The starting design is a 63-residue minibinder directed at a HEPN domain-containing protein.

Target sequence: MTELRREIKNWWEQGKNDLKKAKVLFNTQNFDGTAFYCQQAVEKSLKALILFKSKEKKIEGHSLVYLGKQAKMPDNFFPSLRKLSPQYFISRYPDVTEEIPYELYDDIVAKEFLDTAEKVILRIKKQLE

Starting binder sequence: MRRFRDPYGNEVPADEYSRAERELDIAEAEYEANGFDPESGRVVRERLLRVLEVIREAERAAQ

Backbone model:
């Protein structure tokens, strides 16, 4: 396994692990945590895809719209990427987000994040195979 | 990827989401540079709320 292939696999595996974390948090009614890990799962999956397509490119950052453009994701996925992208901030800076209305994160919204993340990651997986 | 240019050839963000996201990124960088002080944190919160509102507006328009 080349060093590049190892890096791609590492990003992909980290993304899968983050999706598992999102599901555990959903099942324990931690809905803002669900949103955060959905974003992280997609971010890391996109980084794997970018490296897979652009063999020598190193990719950093948290914007799913930017990473989606770099990965050349189909245009119809960009509403999903915009929805997930800002969720990075929700659990990252608790002092900043503590005053954001709690009702923004309920079970209905968290389930939508999970379904959206799974759809995006499935598309990425097909391009890695 | 479609991009627009001003008369001087500079790229202009294509949509309101991109502008809101850029302002949030700038606010985050300033928050870290200022040692995570409450005033810079307030700005991050304001920019995050703006991004969330832009998303909600786009979802309503798509219905």
């Amino acid at each position: 396994m080349t060093e590049l292939r190892r890096e791609i696999k590492n990003w992909w595996e980290q993304g899968k692990n983050d999706l598992k974390k999102a599901k555990v948090l959903f099942n324990t009614q931690n809905f803002d945590g669900t949103a955060f890990y959905c974003q992280q799962a997609v971010e890391k999956s996109l980084k794997a895809l970018i490296l897979f397509k652009s063999k020598e490119k190193k990719i950093e950052g948290h914007s799913l719209v930017y990473l989606g453009k770099q990965a050349k994701m189909p245009d119809n996925f960009f509403p999903s990427l915009r929805k997930l992208s800002p969720q990075y901030f929700i659990s990252r800076y608790p002092d900043v987000t503590e005053e954001i209305p709690y009702e923004l994160y309920d079970d209905i919204v968290a389930k939508e994040f999970l379904d959206t993340a799974e759809k995006v990651i499935l598309r990425i997986k097909k391009q890695l195979e | 990827m479609r991009r627009f240019r001003d008369p001087y050839g500079n790229e202009v963000p294509a949509d309101e989401y991109s502008r809101a996201e850029r302002e949030l990124d700038i606010a985050e960088a300033e928050y870290e540079a200022n040692g995570f002080d409450p005033e810079s944190g307030r700005v991050v919160r304001e920019r995050l709320l703006r991004v969330l509102e832009v998303i909600r507006e786009a979802e309503r328009a798509a219905q």

Two binder helices lie against the target. On helix 1, Tyr17 rests against target Val65 and Arg82, Glu21 hydrogen-bonds to target Ser63 and Ser85, and Leu24, Glu28, Tyr31 and Glu32 gather around target Phe89 and Tyr93. Helix 2 presents mostly aliphatic side chains to a surface that includes target Pro86, Val96 and Ile100. All structures and binding outcomes described here are in silico predictions, not measurements. Each variant is built from, and compared with, the best design so far, called the working design. Mutations always refer to the binder.

The first variant combines Glu28Phe and Val51Tyr. Glu28 touches target Phe89 and hydrogen-bonds to Tyr93, while Val51 sits against target Pro86. As long as this pair is included, the binder is predicted to underperform the working design. No reliable binding mode emerges, so the lost hydrogen bond and the added bulk are only possible causes.

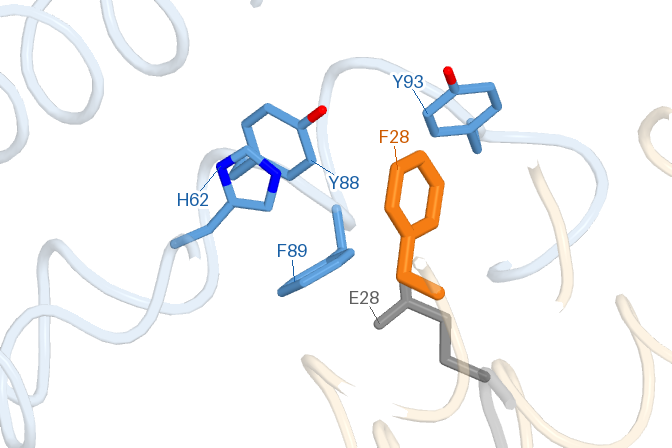
Glu28Phe near target His62, Tyr88, Phe89 and Tyr93, with the old side chain gray, the new one orange and target residues blue. Throughout, dashed lines are the polar contacts of just the one model drawn; only those that persist from model to model count as bonds in the text.

Leu24Ser and Leu49Ile alter leucines that touch target Phe89 and Ile100, respectively. With these mutations, the modelled binder appears to bind less tightly, and its placement is uncertain. Serine may offer too little nonpolar surface to the phenylalanine ring, although its effect cannot be separated from that of isoleucine.

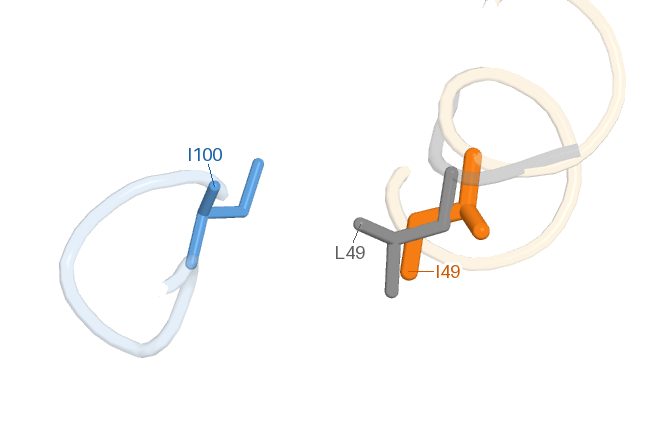
Leu49Ile beside target Ile100, with the variant laid onto the earlier pose.

Arg45Lys and Leu48His change helix 2, where Arg45 forms a salt bridge with target Glu99 and Leu48 meets target Phe89 and Ile100. For this variant, the predicted strength of binding shrinks. The complex is not modelled with confidence. Lysine preserves the charge, so a polar histidine in a hydrophobic patch is the likelier cause.

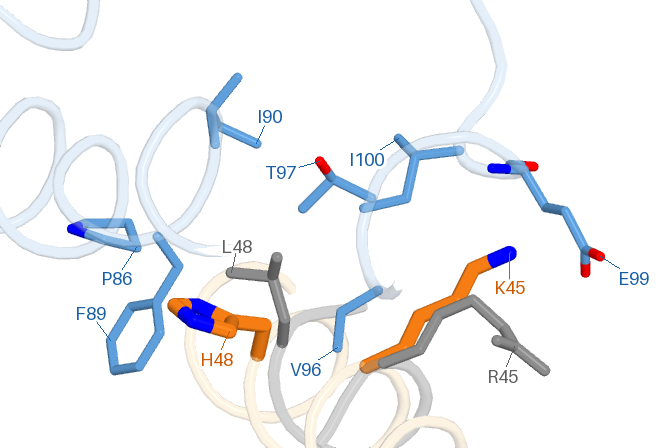
Arg45Lys and Leu48His near target Phe89, Ile90, Glu99 and Ile100, overlaid on the earlier pose.

Tyr31Ile and Glu32Tyr replace a ring lying against target Tyr93 and Val96 and an acid hydrogen-bonded to Tyr93. The variant is predicted to be a worse binder than the working design. It finds no dependable position on the target, leaving the cause unresolved.

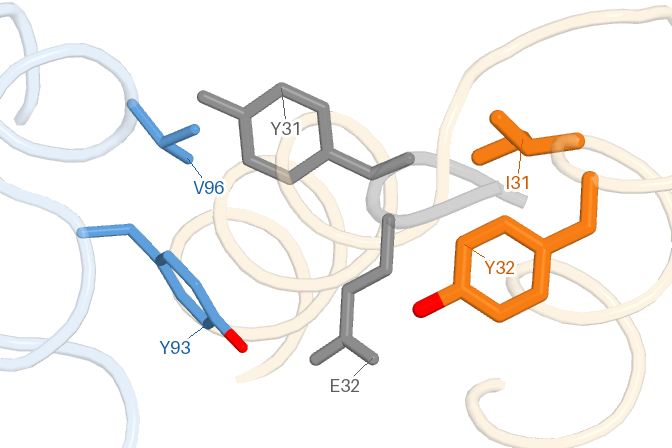
Tyr31Ile and Glu32Tyr near target Tyr93 and Val96, overlaid on the earlier pose.

Tyr31Lys alone replaces the same ring, next to target Tyr93 and Val96. With lysine included, the binder is expected to track the working design closely. The pose shifts, and Lys31 hydrogen-bonds to Tyr93 but lies near the like charge of target Arg92. Binder Glu32 and Val44 lose contacts, while Glu21 and Arg22 gain them around target Val65 and Tyr66. These changes may cancel out, and the starting design remains the working design.

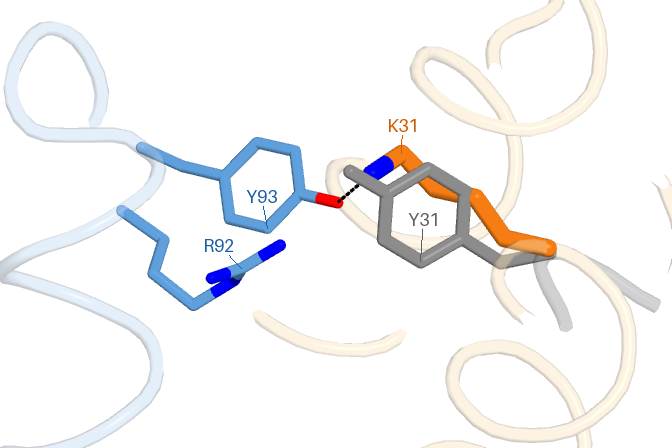
Tyr31Lys near target Arg92 and Tyr93, with the old binder laid onto the new pose.

Glu28Tyr substitutes an aromatic ring for the acid that touches target Phe89 and hydrogen-bonds to Tyr93. With this mutation, the binder appears in the prediction to bind less tightly. No trustworthy pose is obtained, so contacts cannot explain why tyrosine fares poorly in this background.

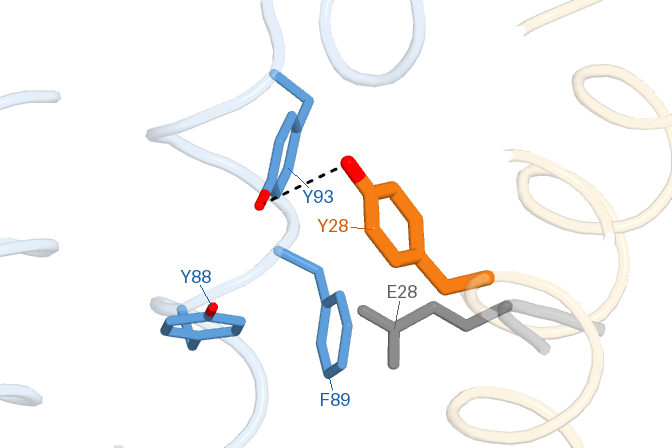
Glu28Tyr near target Tyr88, Phe89 and Tyr93.

Glu21Phe removes the helix 1 carboxylate that hydrogen-bonds to target Ser63 and Ser85. For this variant, the computed strength of binding grows greatly. Phe21 nestles among target His62, Ser63, Ser85, Pro86 and Phe89. Binder Tyr8 and Asn10 now reach target Glu60, and Tyr17 hydrogen-bonds to the backbone of target Arg82. The ring probably fills this site better than glutamate and avoids the cost of burying a charge. The variant becomes the working design.

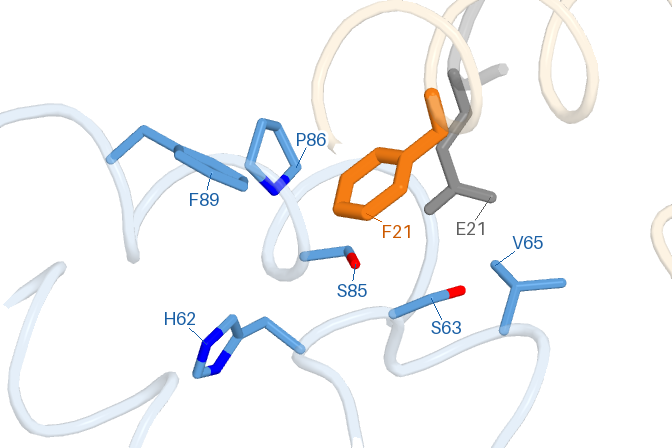
Glu21Phe among target His62, Ser63, Val65, Ser85, Pro86 and Phe89.

Val44Leu and Leu48Ile adjust helix 2. In the working design, Val44 touches target Tyr93, and Leu48 touches target Phe89, Ile90 and Ile100. The variant is predicted to be the better binder. Leu44 keeps Tyr93 and extends to Val96, while Ile48 keeps Phe89 and Ile90 but leaves Ile100. The pair may fit this nonpolar surface more closely, though neither mutation can be credited alone. Both are carried forward.

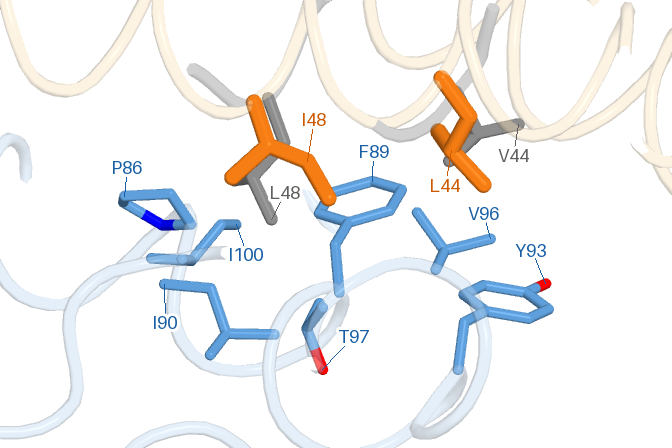
Val44Leu and Leu48Ile near target Phe89, Ile90, Tyr93, Val96 and Ile100.

Phe21Tyr adds a hydroxyl to the ring between target His62 and Phe89, and Arg56Lys changes a helix 2 residue with no consistent target contact. With both included, the binder is expected to underperform the working design. Tyr21 hydrogen-bonds to target Ser85 but loses His62, and Lys56 only grazes target Leu104. Binder Tyr8 and Asn10 also lose hydrogen bonds, suggesting that the hydroxyl may disturb how their loop sits.

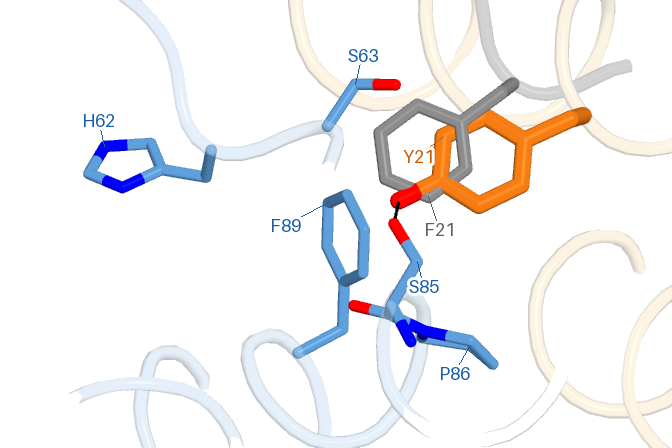
Phe21Tyr among target His62, Ser63, Ser85, Pro86 and Phe89.

Glu23Asp is paired with Glu28Tyr. Glu23 has no stable target partner, while Glu28 still touches target Phe89 and hydrogen-bonds to Tyr93. With these mutations, the modelled binder appears to bind more tightly. Tyr28 lies against target Phe89 and Arg92 and hydrogen-bonds to the arginine, whereas Asp23 stays clear of the target. Binder Leu24, Asp25 and Tyr31 gain contacts with target Pro86, Phe89 and Pro94, respectively. Glu28Tyr alone was unfavorable in the starting design, so any benefit probably depends on the intervening mutations or on Asp23. Both mutations join the working design.

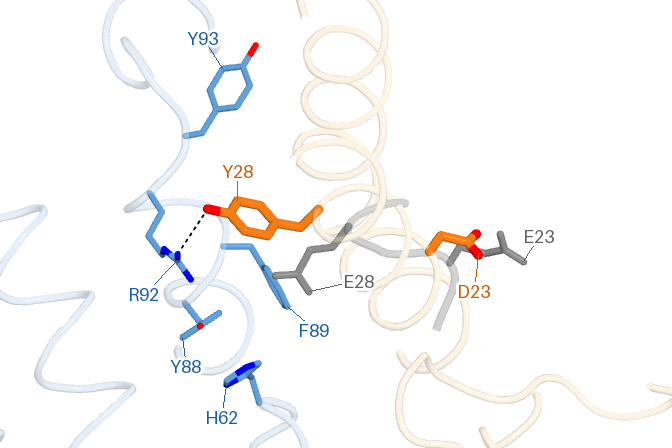
Glu23Asp and Glu28Tyr, with target Tyr88, Phe89, Arg92 and Tyr93.

Tyr8Met changes a loop residue lying against target Glu60 and Gly61, and Phe21Tyr again alters the ring between target His62 and Phe89. For this variant, predicted binding weakens. Met8 has no lasting contact, and binder Asn10 releases target Tyr66. Tyr21 hydrogen-bonds to target Ser85 and the His62 backbone, but as before, its added bonds bring no net gain. Either mutation could be responsible.

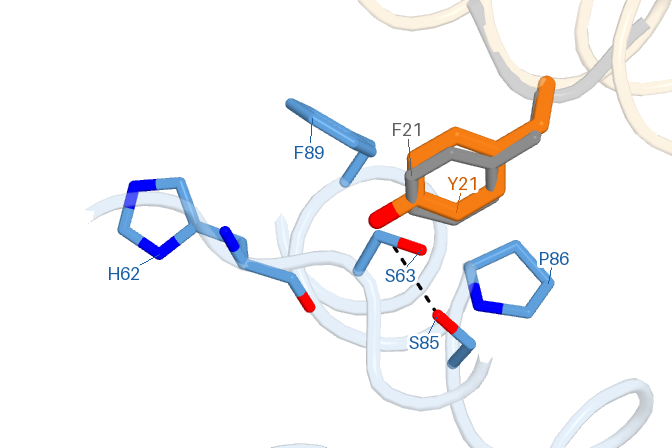
Phe21Tyr with target His62, Ser63, Ser85, Pro86 and Phe89.

Leu44Val and Ile48Val shorten side chains that both touch target Tyr93, with Ile48 also meeting Ile90. The variant is predicted to be a far worse binder than the working design. Val44 no longer holds the target, and Val48 touches Ile90 and Ile100 but not Tyr93. Together, the valines probably leave this patch underfilled.

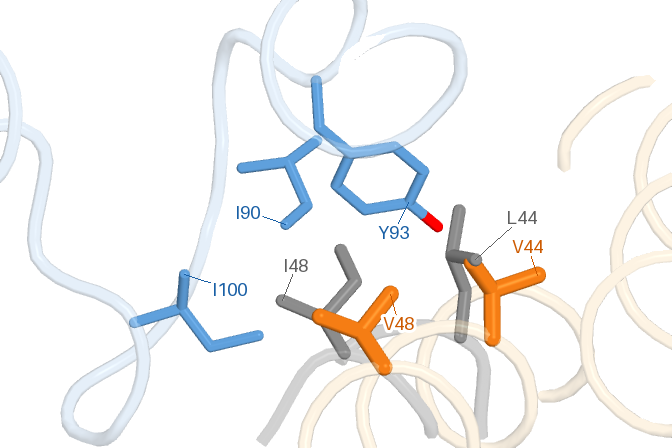
Leu44Val and Ile48Val near target Ile90, Tyr93 and Ile100.

Tyr8Gln replaces the ring against target Glu60 and Gly61, while Leu52Trp enlarges a helix 2 residue seated among target Ile90, Tyr102 and Leu104. As long as both are included, the binder is expected to fall far short of the working design. Gln8 loses the loop contacts, and Trp52 trades Tyr102 and Leu104 for target Gln87 and Ile100. Several helix 1 contacts also change, so the indole may be too large for the leucine's site.

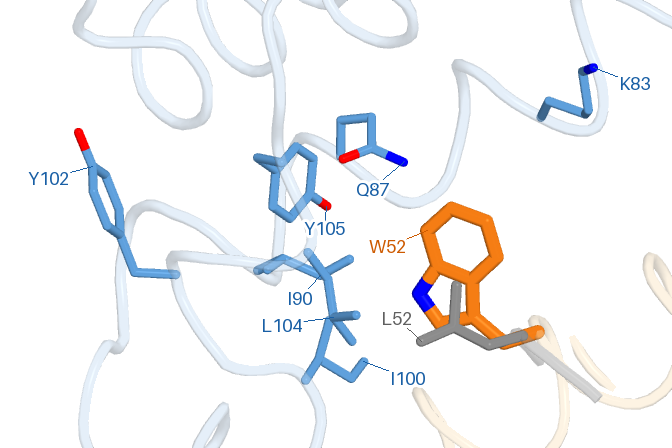
Leu52Trp near target Gln87, Ile90, Ile100, Tyr102 and Leu104.

Glu32His and Leu44Ser alter a salt bridge with target Arg92 and a nonpolar contact with target Tyr93, respectively. With this pair, the binder appears in the prediction to bind much less tightly, and it cannot be placed reliably. Removing the negative charge and the hydrophobic side chain together plausibly loosens this end of the interface.

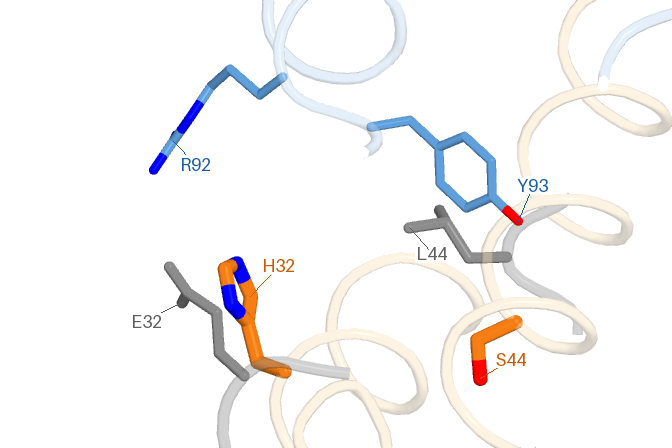
Glu32His and Leu44Ser near target Arg92 and Tyr93, overlaid on the earlier pose.

Glu39Ala trims a helix 2 residue that has no regular contact with the target. For this variant, the predicted strength of binding persists. Ala39 also stays off the target, which likely explains the tolerance, although binder Tyr31 and Leu49 lose touch with target Pro94 and Ile100. The working design keeps Glu39.

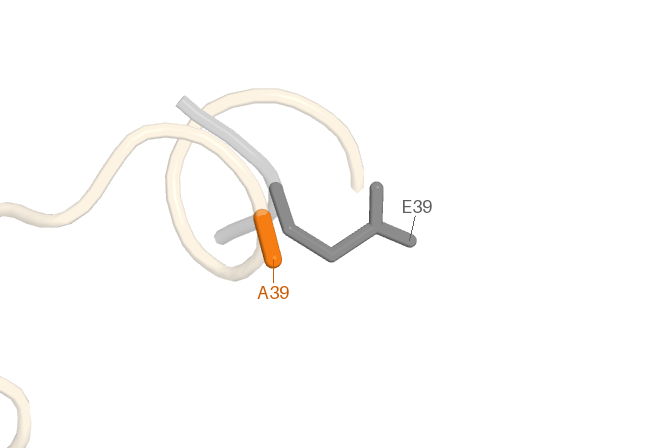
Glu39Ala, with no target residue near enough to be drawn.

Asn10Ser shortens a loop residue that rests against target Tyr66 and hydrogen-bonds to it. The variant is predicted to be a worse binder than the working design. Ser10 makes no sustained contact, and binder Tyr8 moves from target Glu60 and Gly61 to Tyr66. The longer amide side chain probably helps position the loop.

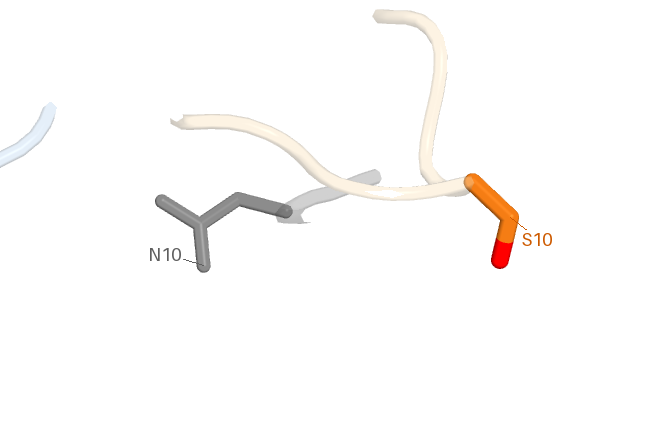
Asn10Ser, with the old binder laid onto the new pose and no target residue near enough to be drawn.

Tyr8Phe removes the hydroxyl from the ring beside target Glu60 and Gly61, and Leu49Ala truncates a side chain touching target Ile100, Pro101 and Tyr102. With both included, the binder is expected to underperform the working design. Phe8 retains its partners and adds target His62, but Ala49 loses its hold, and binder Glu32 loses its salt bridge. The missing leucine seems the likelier cause.

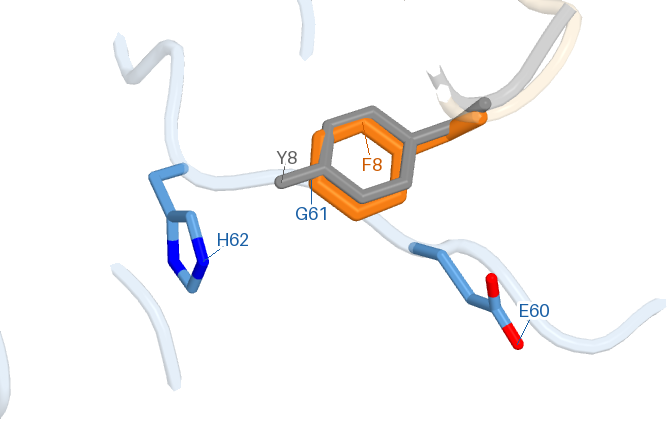
Tyr8Phe near target Glu60, Gly61 and His62.

Leu52Ile and Ile55Ser change neighbors on helix 2, the first against target Ile90, Tyr102 and Leu104 and the second against target Lys83. With these mutations, the modelled binder appears to bind much less tightly. Ile52 only brushes target Pro86 and Ile90, and Ser55 scarcely reaches target Arg82 and Lys83. Altered branching and a smaller, polar side chain probably leave gaps here.

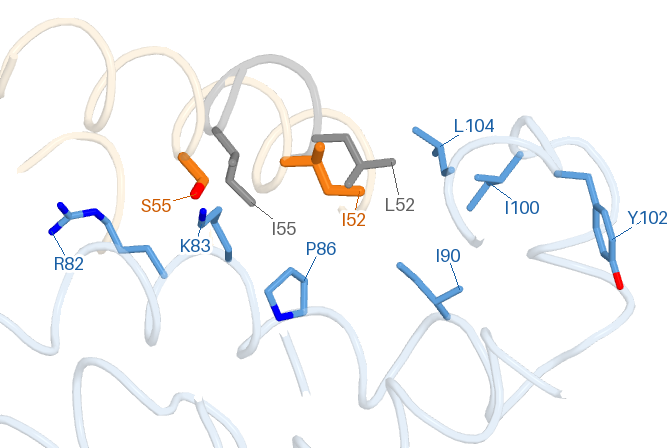
Leu52Ile and Ile55Ser near target Arg82, Lys83, Pro86, Ile90, Tyr102 and Leu104.

Tyr28Phe is combined with Ile55Leu. Tyr28 touches target Phe89 and hydrogen-bonds to Arg92, while Ile55 touches target Lys83. For this variant, the computed strength of binding shrinks. Phe28 sits among target Tyr88, Phe89 and Tyr93, away from Arg92, and Leu55 keeps Lys83 and adds Arg82. Loss of the hydroxyl's bond to arginine is a plausible reason, though it is not tested alone.

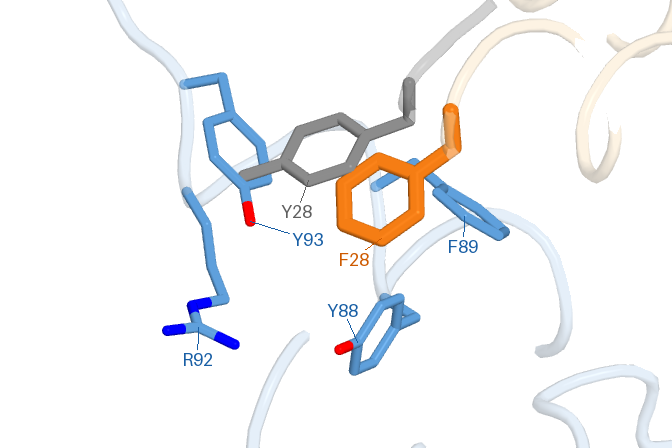
Tyr28Phe near target Tyr88, Phe89, Arg92 and Tyr93.

The best design overall carries Glu21Phe, Glu23Asp, Glu28Tyr, Val44Leu and Leu48Ile. It is predicted to bind far better than the starting design, with a confidently modelled interface.

Final binder sequence: MRRFRDPYGNEVPADEYSRAFRDLDIAYAEYEANGFDPESGRVLRERILRVLEVIREAERAAQ

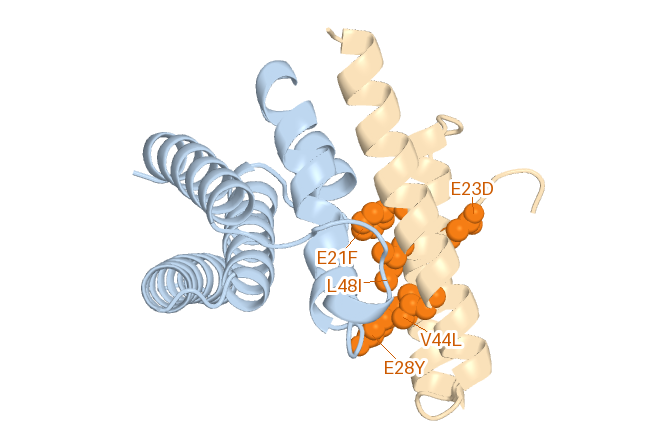
The final complex, with the target pale blue, the binder pale orange and side chains that differ from the start as orange spheres.

On helix 1, the predictions favor phenylalanine at position 21, filling the site bounded by target His62, Ser85, Pro86 and Phe89. This is the clearest gain from a single mutation. Leu24 adds nonpolar cover for Pro86 and Phe89. In the final background, target Arg92 is well served by a hydrogen-bonding tyrosine at position 28 and an acid at position 32. On helix 2, they favor medium-sized aliphatic residues at positions 44, 48, 49, 52 and 55, spanning target Tyr93, Ile90, Ile100 to Leu104, and Lys83. In the binder loop, they favor an aromatic ring at position 8 against target Glu60 and Gly61, and asparagine at position 10 for target Tyr66.

The predictions disfavor variants that put small or polar residues on the hydrophobic face of helix 2, tryptophan at position 52 or tyrosine at position 21, although these lessons come from paired mutations. Overall, they favor closely fitted nonpolar side chains in the center of the interface, with hydrogen bonds and salt bridges around its edge.